# Side-chain substitutions in a nanobody against Psb28

This site on the cyanobacterial photosystem II protein Psb28 poses two chemical problems. A helical face mixes nonpolar side chains that invite burial with charged ones that need water or partners, while neighboring strands offer backbone groups for hydrogen bonding. All structures and binding effects here are computed rather than measured, and may be mistaken.

Target sequence: MTSPSIQFFAGLFEEMSNVSLRREVRTGKLIVVLQFEQLKAISGFNSFTKQSLNSLLLIDEEGEIRVTPSGTKFIFGGDEGDELKRVDCKFVVDPGEGFDRIMRFLHRYADANGMEYAEN

Starting nanobody: QVQLVESGGGLVQPGGSLRLSCAASGFTFSETVMTWVRQAPGKGPEWIATIYFGGYAYYDDSTKGRFTISRDNAKNTLYLQMTSLKPEDTALYYCAKVLEIDLRLRKMTFDYRGPGTQVTVSS

Co-folded model of the target and the binder:
């Protein structure tokens, strides 16, 4: 059984801090947002725009999924606002073929058991 | 105008079966993640199951194996097939249109839910 993994570069396993699925209000499209507090691939960025063009590998017991991020956001904090706190990587998930496969991966990776809910 | 209308509830004996339906309108059902939630008197709401666009479903452990969520995108209808019903399954069951799922925090939010259908399991 292959443990679920997330890689921007082959062989460099990232640790995802959080993941959410939501509908983006502006576009109406469904997006997945991956959050990394300690992104190992950070040294591979020559610029923010180059990283947004790379593919992302999601690998589990069913095999590999390659997705193209639609955006990457660097979140800074600290007393002077210069401390990189998180990198958010998002991609659009179209309804239809492949969507359920991505959701199976995300559930395996998150190892989620049970859900709390709230009305918006 | 978003609408969700549940039906199929009723009084059943322990061990019985029911199929709940949730008729949806006012949004693109086939592109929406849907969920069933129940609430017993004096208790907080309890998530049952979530179903994604193509039919992949994820269940709470307490009902796994007894309850089956499904959807018919052509009919804009969500279903919950319940079997081996127990008195502790007595609750108001409602469907909801999922707005956001946060998998690591194990939270989800809804922007709409139906009024629910009552299921009562009693001898």

Numbering is sequential along each chain and follows no antibody scheme. Each variant is built on the current lead and compared with it, beginning with the starting nanobody.

1. With Tyr52Phe and Met108Leu, the binder is predicted to bind far worse. In the lead, CDR2's Tyr52 lies against target Phe99, Met103 and His107 and hydrogen-bonds to the histidine, while CDR3's Met108 covers target Met115 and Tyr117. The variant has no reliable pose. Losing the hydroxyl may matter, but neither substitution is isolated.

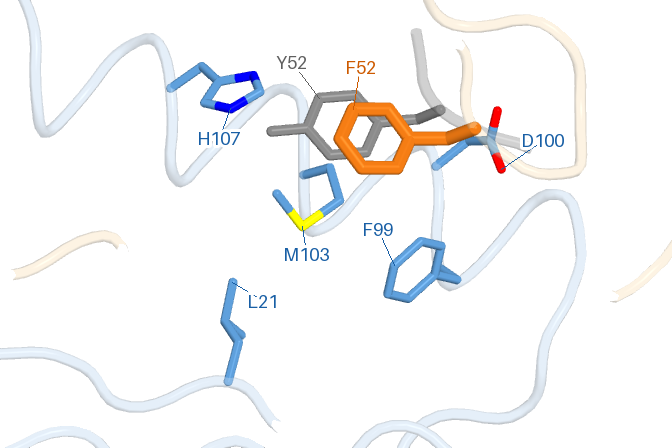
Tyr52Phe, with the old side chain gray, the new one orange, and target residues including Phe99, Met103 and His107 blue. Throughout, dashed lines are the polar contacts of just the one model drawn; the text counts only contacts that most of the models share.

2. For Tyr58Phe with Leu105Phe, the predicted effect is neutral. In CDR2, Phe58 keeps its ring against target His107 but loses the hydrogen bond to the Ala112 backbone, which therefore seems dispensable. Binder position 105 only grazes the target with either side chain. Neither substitution is kept.

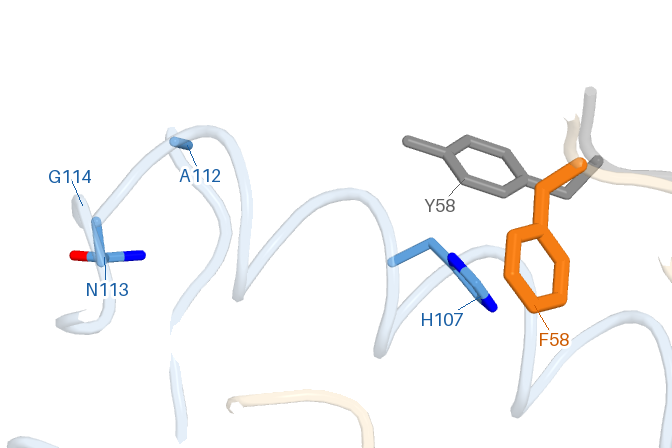
Tyr58Phe beside target His107 and Ala112.

3. According to the prediction, Tyr56Ser and Ile101His make the binder far worse at holding the target. The lead's Tyr56 spans target helix residues Asp100, Met103, Arg104 and His107, and its Ile101 meets target Leu21 through both backbone and side chain. No dependable pose emerges. Serine probably covers too little helix, and polar histidine may suit Leu21 poorly.

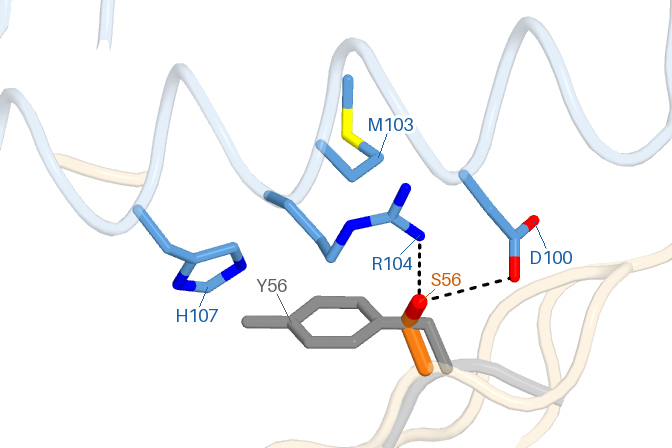
Tyr56Ser facing target Asp100, Met103, Arg104 and His107.

4. With Tyr52His and Leu103Arg in place, binding is expected to be much weaker. The lead's Leu103, in CDR3, pairs backbones with target Val19 and nestles among Val19, Leu106 and Ala110. The variant cannot be placed confidently. A charge in that nonpolar hollow is plausibly costly, though shortening binder residue 52 could also hurt.

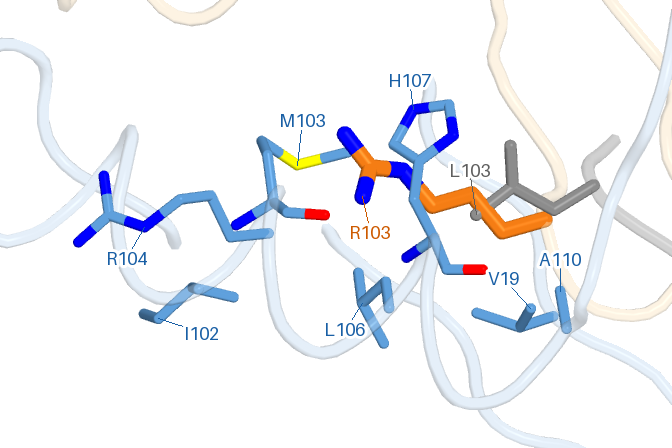
Leu103Arg laid onto the lead's pose, near target Val19, Leu106 and Ala110.

5. For Glu31Trp with Phe53Trp, the computed call is strongly unfavorable. In the lead, CDR1's Glu31 bonds through its backbone to target Arg23, and CDR2's Phe53 rests on target Leu30, Pro95 and Phe99. Two bulky indoles may crowd this corner, but no trustworthy pose confirms it.

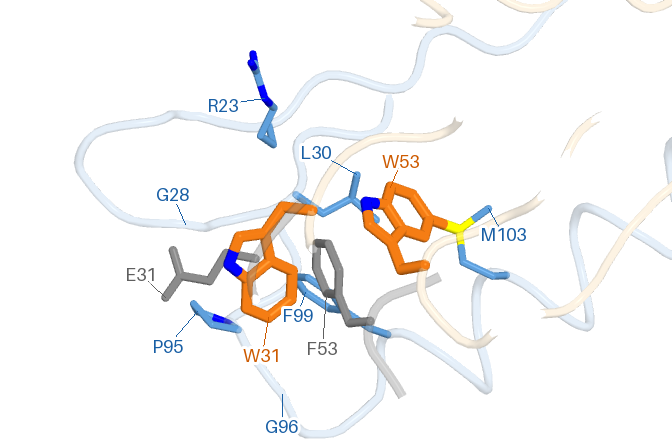
Glu31Trp and Phe53Trp around target Arg23, Leu30, Pro95 and Phe99.

6. Leu103Ile and Met108Tyr leave the predicted hold about the same. Binder Ile103 keeps the backbone bond to target Val19 and stays among nonpolar neighbors, trading Ala110 for Met103. Binder Tyr108 gives up methionine's packing and its backbone bonds to target Glu116 and Ala118. Binder Arg104 gains contact with target Met115, which hardly explains so small a cost. The lead stands.

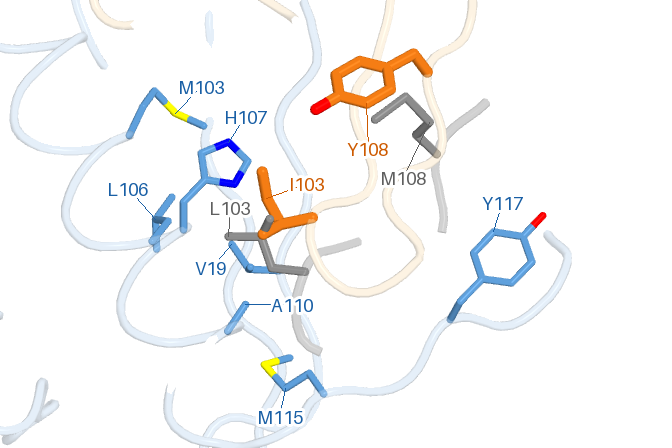
Leu103Ile and Met108Tyr with target Val19, Leu106, Met115 and Tyr117.

7. With Tyr58Gln and Arg104Gly, the binder is modelled as binding far worse. Its Tyr58 ring on target His107 and its Arg104 side chain on target Asn18 are both removed, and the pose becomes uncertain. Lost aromatic packing or a more flexible CDR3 could be responsible.

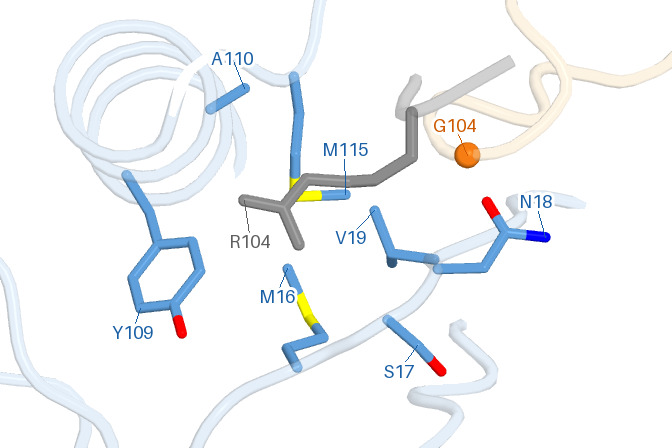
Arg104Gly near target Ser17, Asn18 and Val19.

8. The prediction for Arg104Val with Leu105Asn is neutral. Valine still leans on target Asn18, and asparagine brushes it as leucine does. Binder position 104 apparently needs no positive charge. The current lead is unchanged.

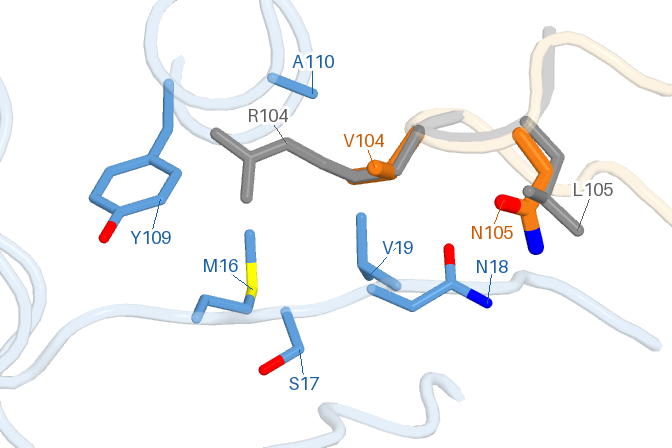
Arg104Val and Leu105Asn alongside target Ser17 and Asn18.

9. Glu31Lys and Met108Tyr are predicted to make the binder neither better nor worse. Its Lys31 retains contact with target Pro95 but loses the backbone bond to Arg23, and its Tyr108 again leaves the strand. New contacts from binder Tyr58 to target Asp111 and binder Arg104 to target Ala118 may compensate. The pair is not carried forward.

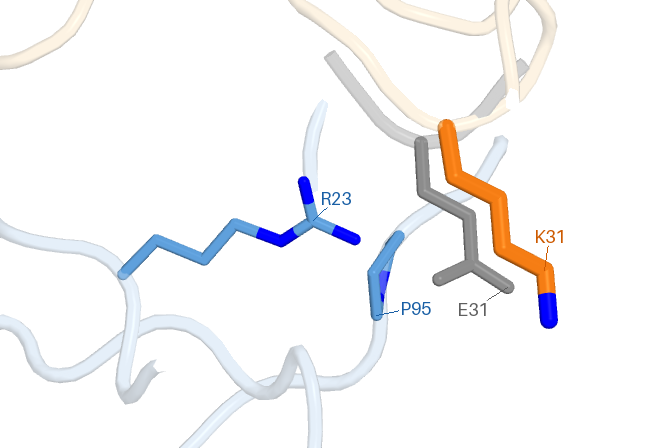
Glu31Lys with target Arg23 and Pro95.

10. With Tyr56Val and Arg104Glu, predicted binding falls steeply. No convincing pose remains. Valine is unlikely to match tyrosine's reach across the target helix, making it a suspect as in variant 3, although the new negative charge near target Asn18 may contribute.

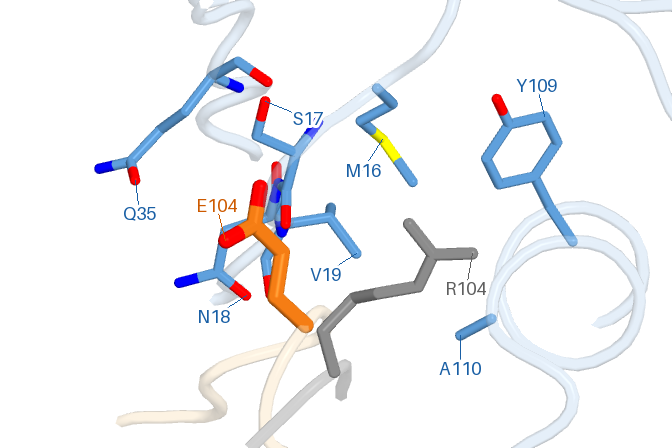
Arg104Glu overlaid on the lead's pose, near target Asn18 and Tyr109.

11. For Tyr52Phe with Thr109Arg, the modelled effect is strongly unfavorable. The lead's Thr109 only skims target Ala118, whereas its Tyr52 hydrogen-bonds to target His107. The variant's placement is unresolved. A second large loss with Tyr52Phe points toward the hydroxyl, without clearing the arginine.

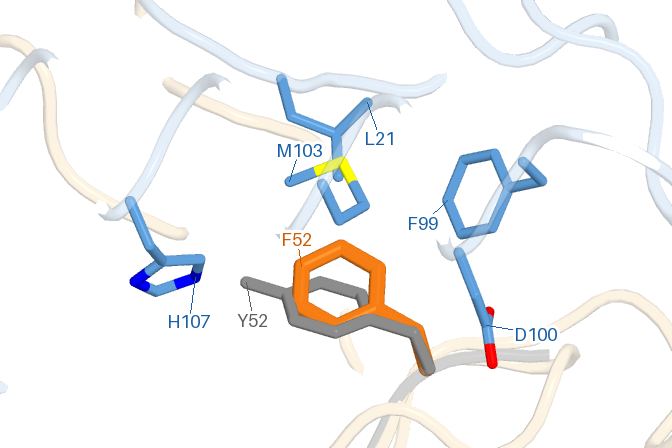
Tyr52Phe superimposed on the lead's pose, by target Phe99, Met103 and His107.

12. According to the prediction, Gly54Ser and Asp102Asn make the binder better at holding the target. In CDR2, Ser54 keeps its backbone bond to target Asp100, adds a hydrogen bond to the Glu97 backbone, and sits against both. In CDR3, Asn102 loses aspartate's bond to target Asn18. The contacts suggest serine as the contributor, though it is not tested alone. This variant becomes the current lead.

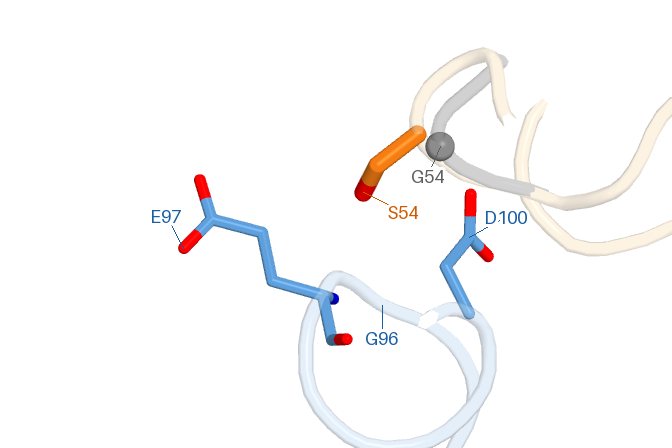
Gly54Ser next to target Gly96, Glu97 and Asp100.

13. With Thr32Asn and Val33Ile, the binder is expected to bind better. Neither old CDR1 residue touches the target steadily. Now Ile33, one carbon larger, reaches target Phe99, possibly extending the nonpolar contact, and Asn32 grazes target Arg23. Binder Asn102 and the binder's Arg104 backbone also gain hydrogen bonds to target Asn18. Both substitutions join the lead.

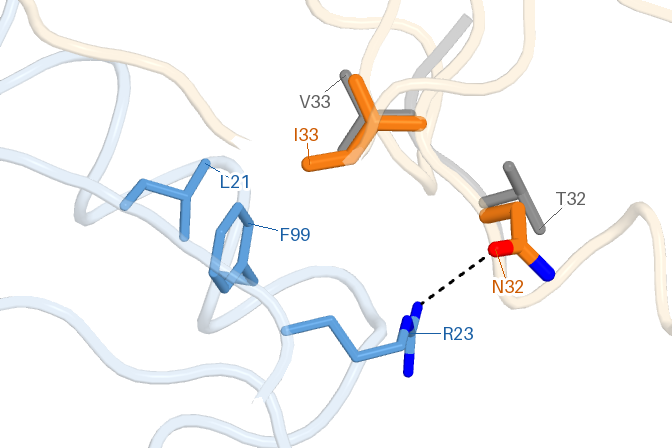
Thr32Asn and Val33Ile near target Leu21, Arg23 and Phe99.

14. The computed call on Tyr52Thr with Tyr58His is strongly unfavorable. Both of the lead's tyrosines engage target His107, and Tyr58 now also meets target Tyr117. The variant finds no reliable pose. Threonine has a hydroxyl but is probably too short to reach the histidine, while the change at binder position 58 may weaken packing.

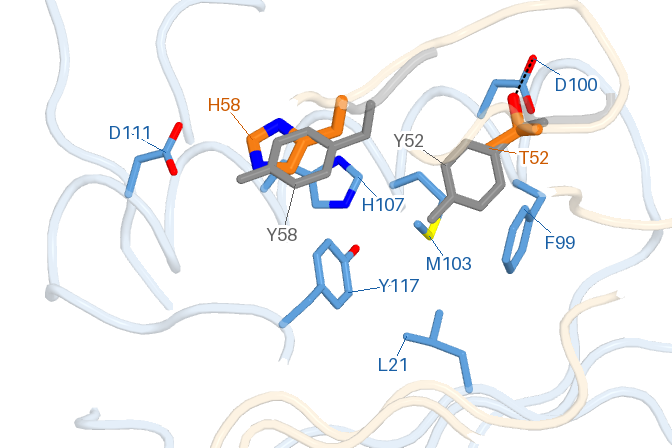
Tyr52Thr and Tyr58His with target Met103, His107 and Tyr117.

15. Phe53Val and Leu103Gln make the predicted hold far weaker. The lead's Phe53 covers target Leu30, Pro95, Gly96 and Phe99, and its Leu103 contacts target Val19 and Leu106. The new contacts cannot be trusted. An amide may suit the leucine's nonpolar hollow poorly, as inferred for arginine, but valine's share is unknown.

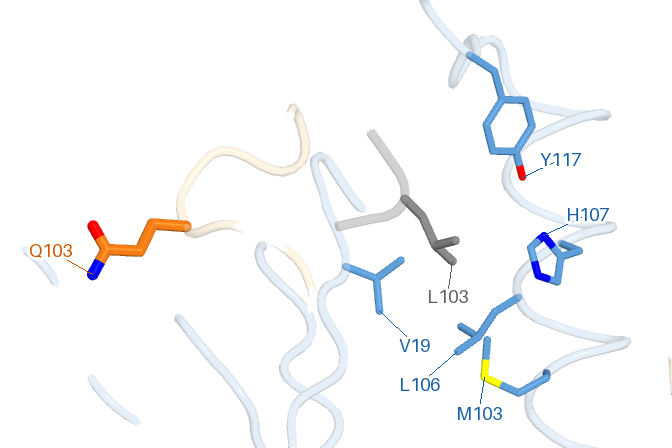
Leu103Gln laid onto the lead's pose, among target Val19, Met103 and Leu106.

16. With Glu31Tyr and Phe53Asp, modelled binding is far worse. Both original residues touch target Pro95, and the variant has no well-defined pose. Aspartate may be unwelcome near nonpolar Phe99 and acidic Asp100 of the target, or a large ring at binder position 31 may fit badly.

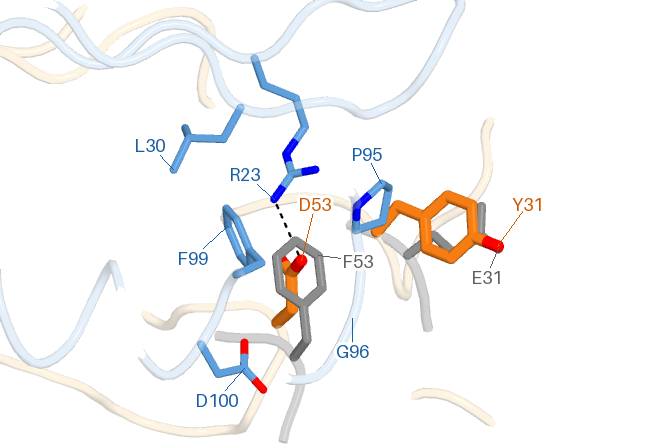
Glu31Tyr and Phe53Asp near target Arg23, Pro95, Phe99 and Asp100.

17. For Phe53Gln with Thr109Leu, the predicted effect is favorable. Binder Gln53 surrenders the ring's packing and only brushes target Arg23, Gly28 and Phe99. Binder Leu109 settles on target Ala118, where threonine makes no steady contact. The pose shifts: binder Glu31 exchanges its backbone bond to target Arg23 for a salt bridge, and framework Val37 meets target Tyr117. Meanwhile, binder Ile33 leaves target Phe99 and binder Ser54 loses its bond to target Glu97. The gain may come from the leucine or the rearrangement as a whole. Both substitutions are kept.

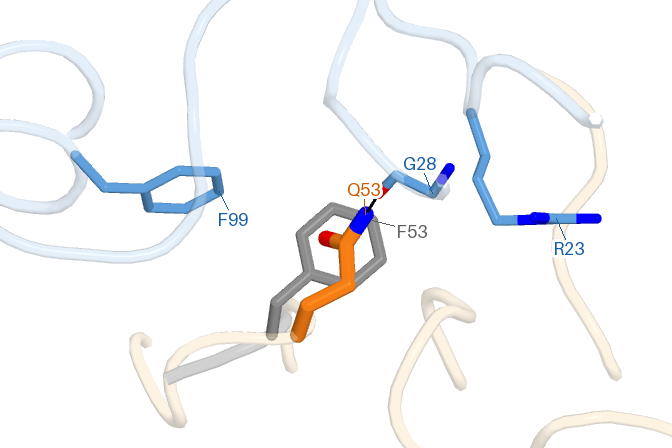
Phe53Gln, with the old binder laid onto the new pose, near target Arg23, Gly28 and Phe99.

Variant 17 is the best overall and is predicted to bind far better than the start, with a confidently modelled interface. It carries Thr32Asn, Val33Ile, Phe53Gln, Gly54Ser, Asp102Asn and Thr109Leu.

Final sequence: QVQLVESGGGLVQPGGSLRLSCAASGFTFSENIMTWVRQAPGKGPEWIATIYQSGYAYYDDSTKGRFTISRDNAKNTLYLQMTSLKPEDTALYYCAKVLEINLRLRKMLFDYRGPGTQVTVSS

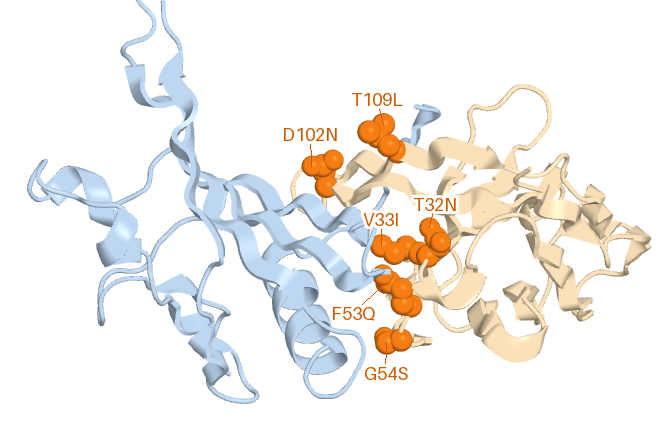
The final complex, with the target pale blue, the binder pale orange, and side chains that differ from the start as orange spheres.

On the target helix from Phe99 to His107, the predictions favor aromatic cover: tyrosines at binder positions 52 and 56, and tyrosine or phenylalanine at 58. A small polar serine at 54 supplies a partner for target Asp100.

Along the strands, they favor backbone pairing supported by nonpolar side chains. Binder Ile101 pairs with target Leu21, and leucine or isoleucine at binder position 103 with target Val19. Binder Met108, Leu109 and Phe110, helped by the framework, cover target Met115 to Glu119, though position 108 tolerates tyrosine. Around these patches, binder Glu31 and Glu100 form salt bridges with target Arg23 and Arg22, respectively. Binder positions 104 and 105 allow some variety, and 53 need not be aromatic, at least alongside Leu109.

The predictions argue against replacing binder Tyr52, shrinking Tyr56, putting polar or charged side chains at 103, or adding large rings at 31. Each warning is an inference from paired substitutions.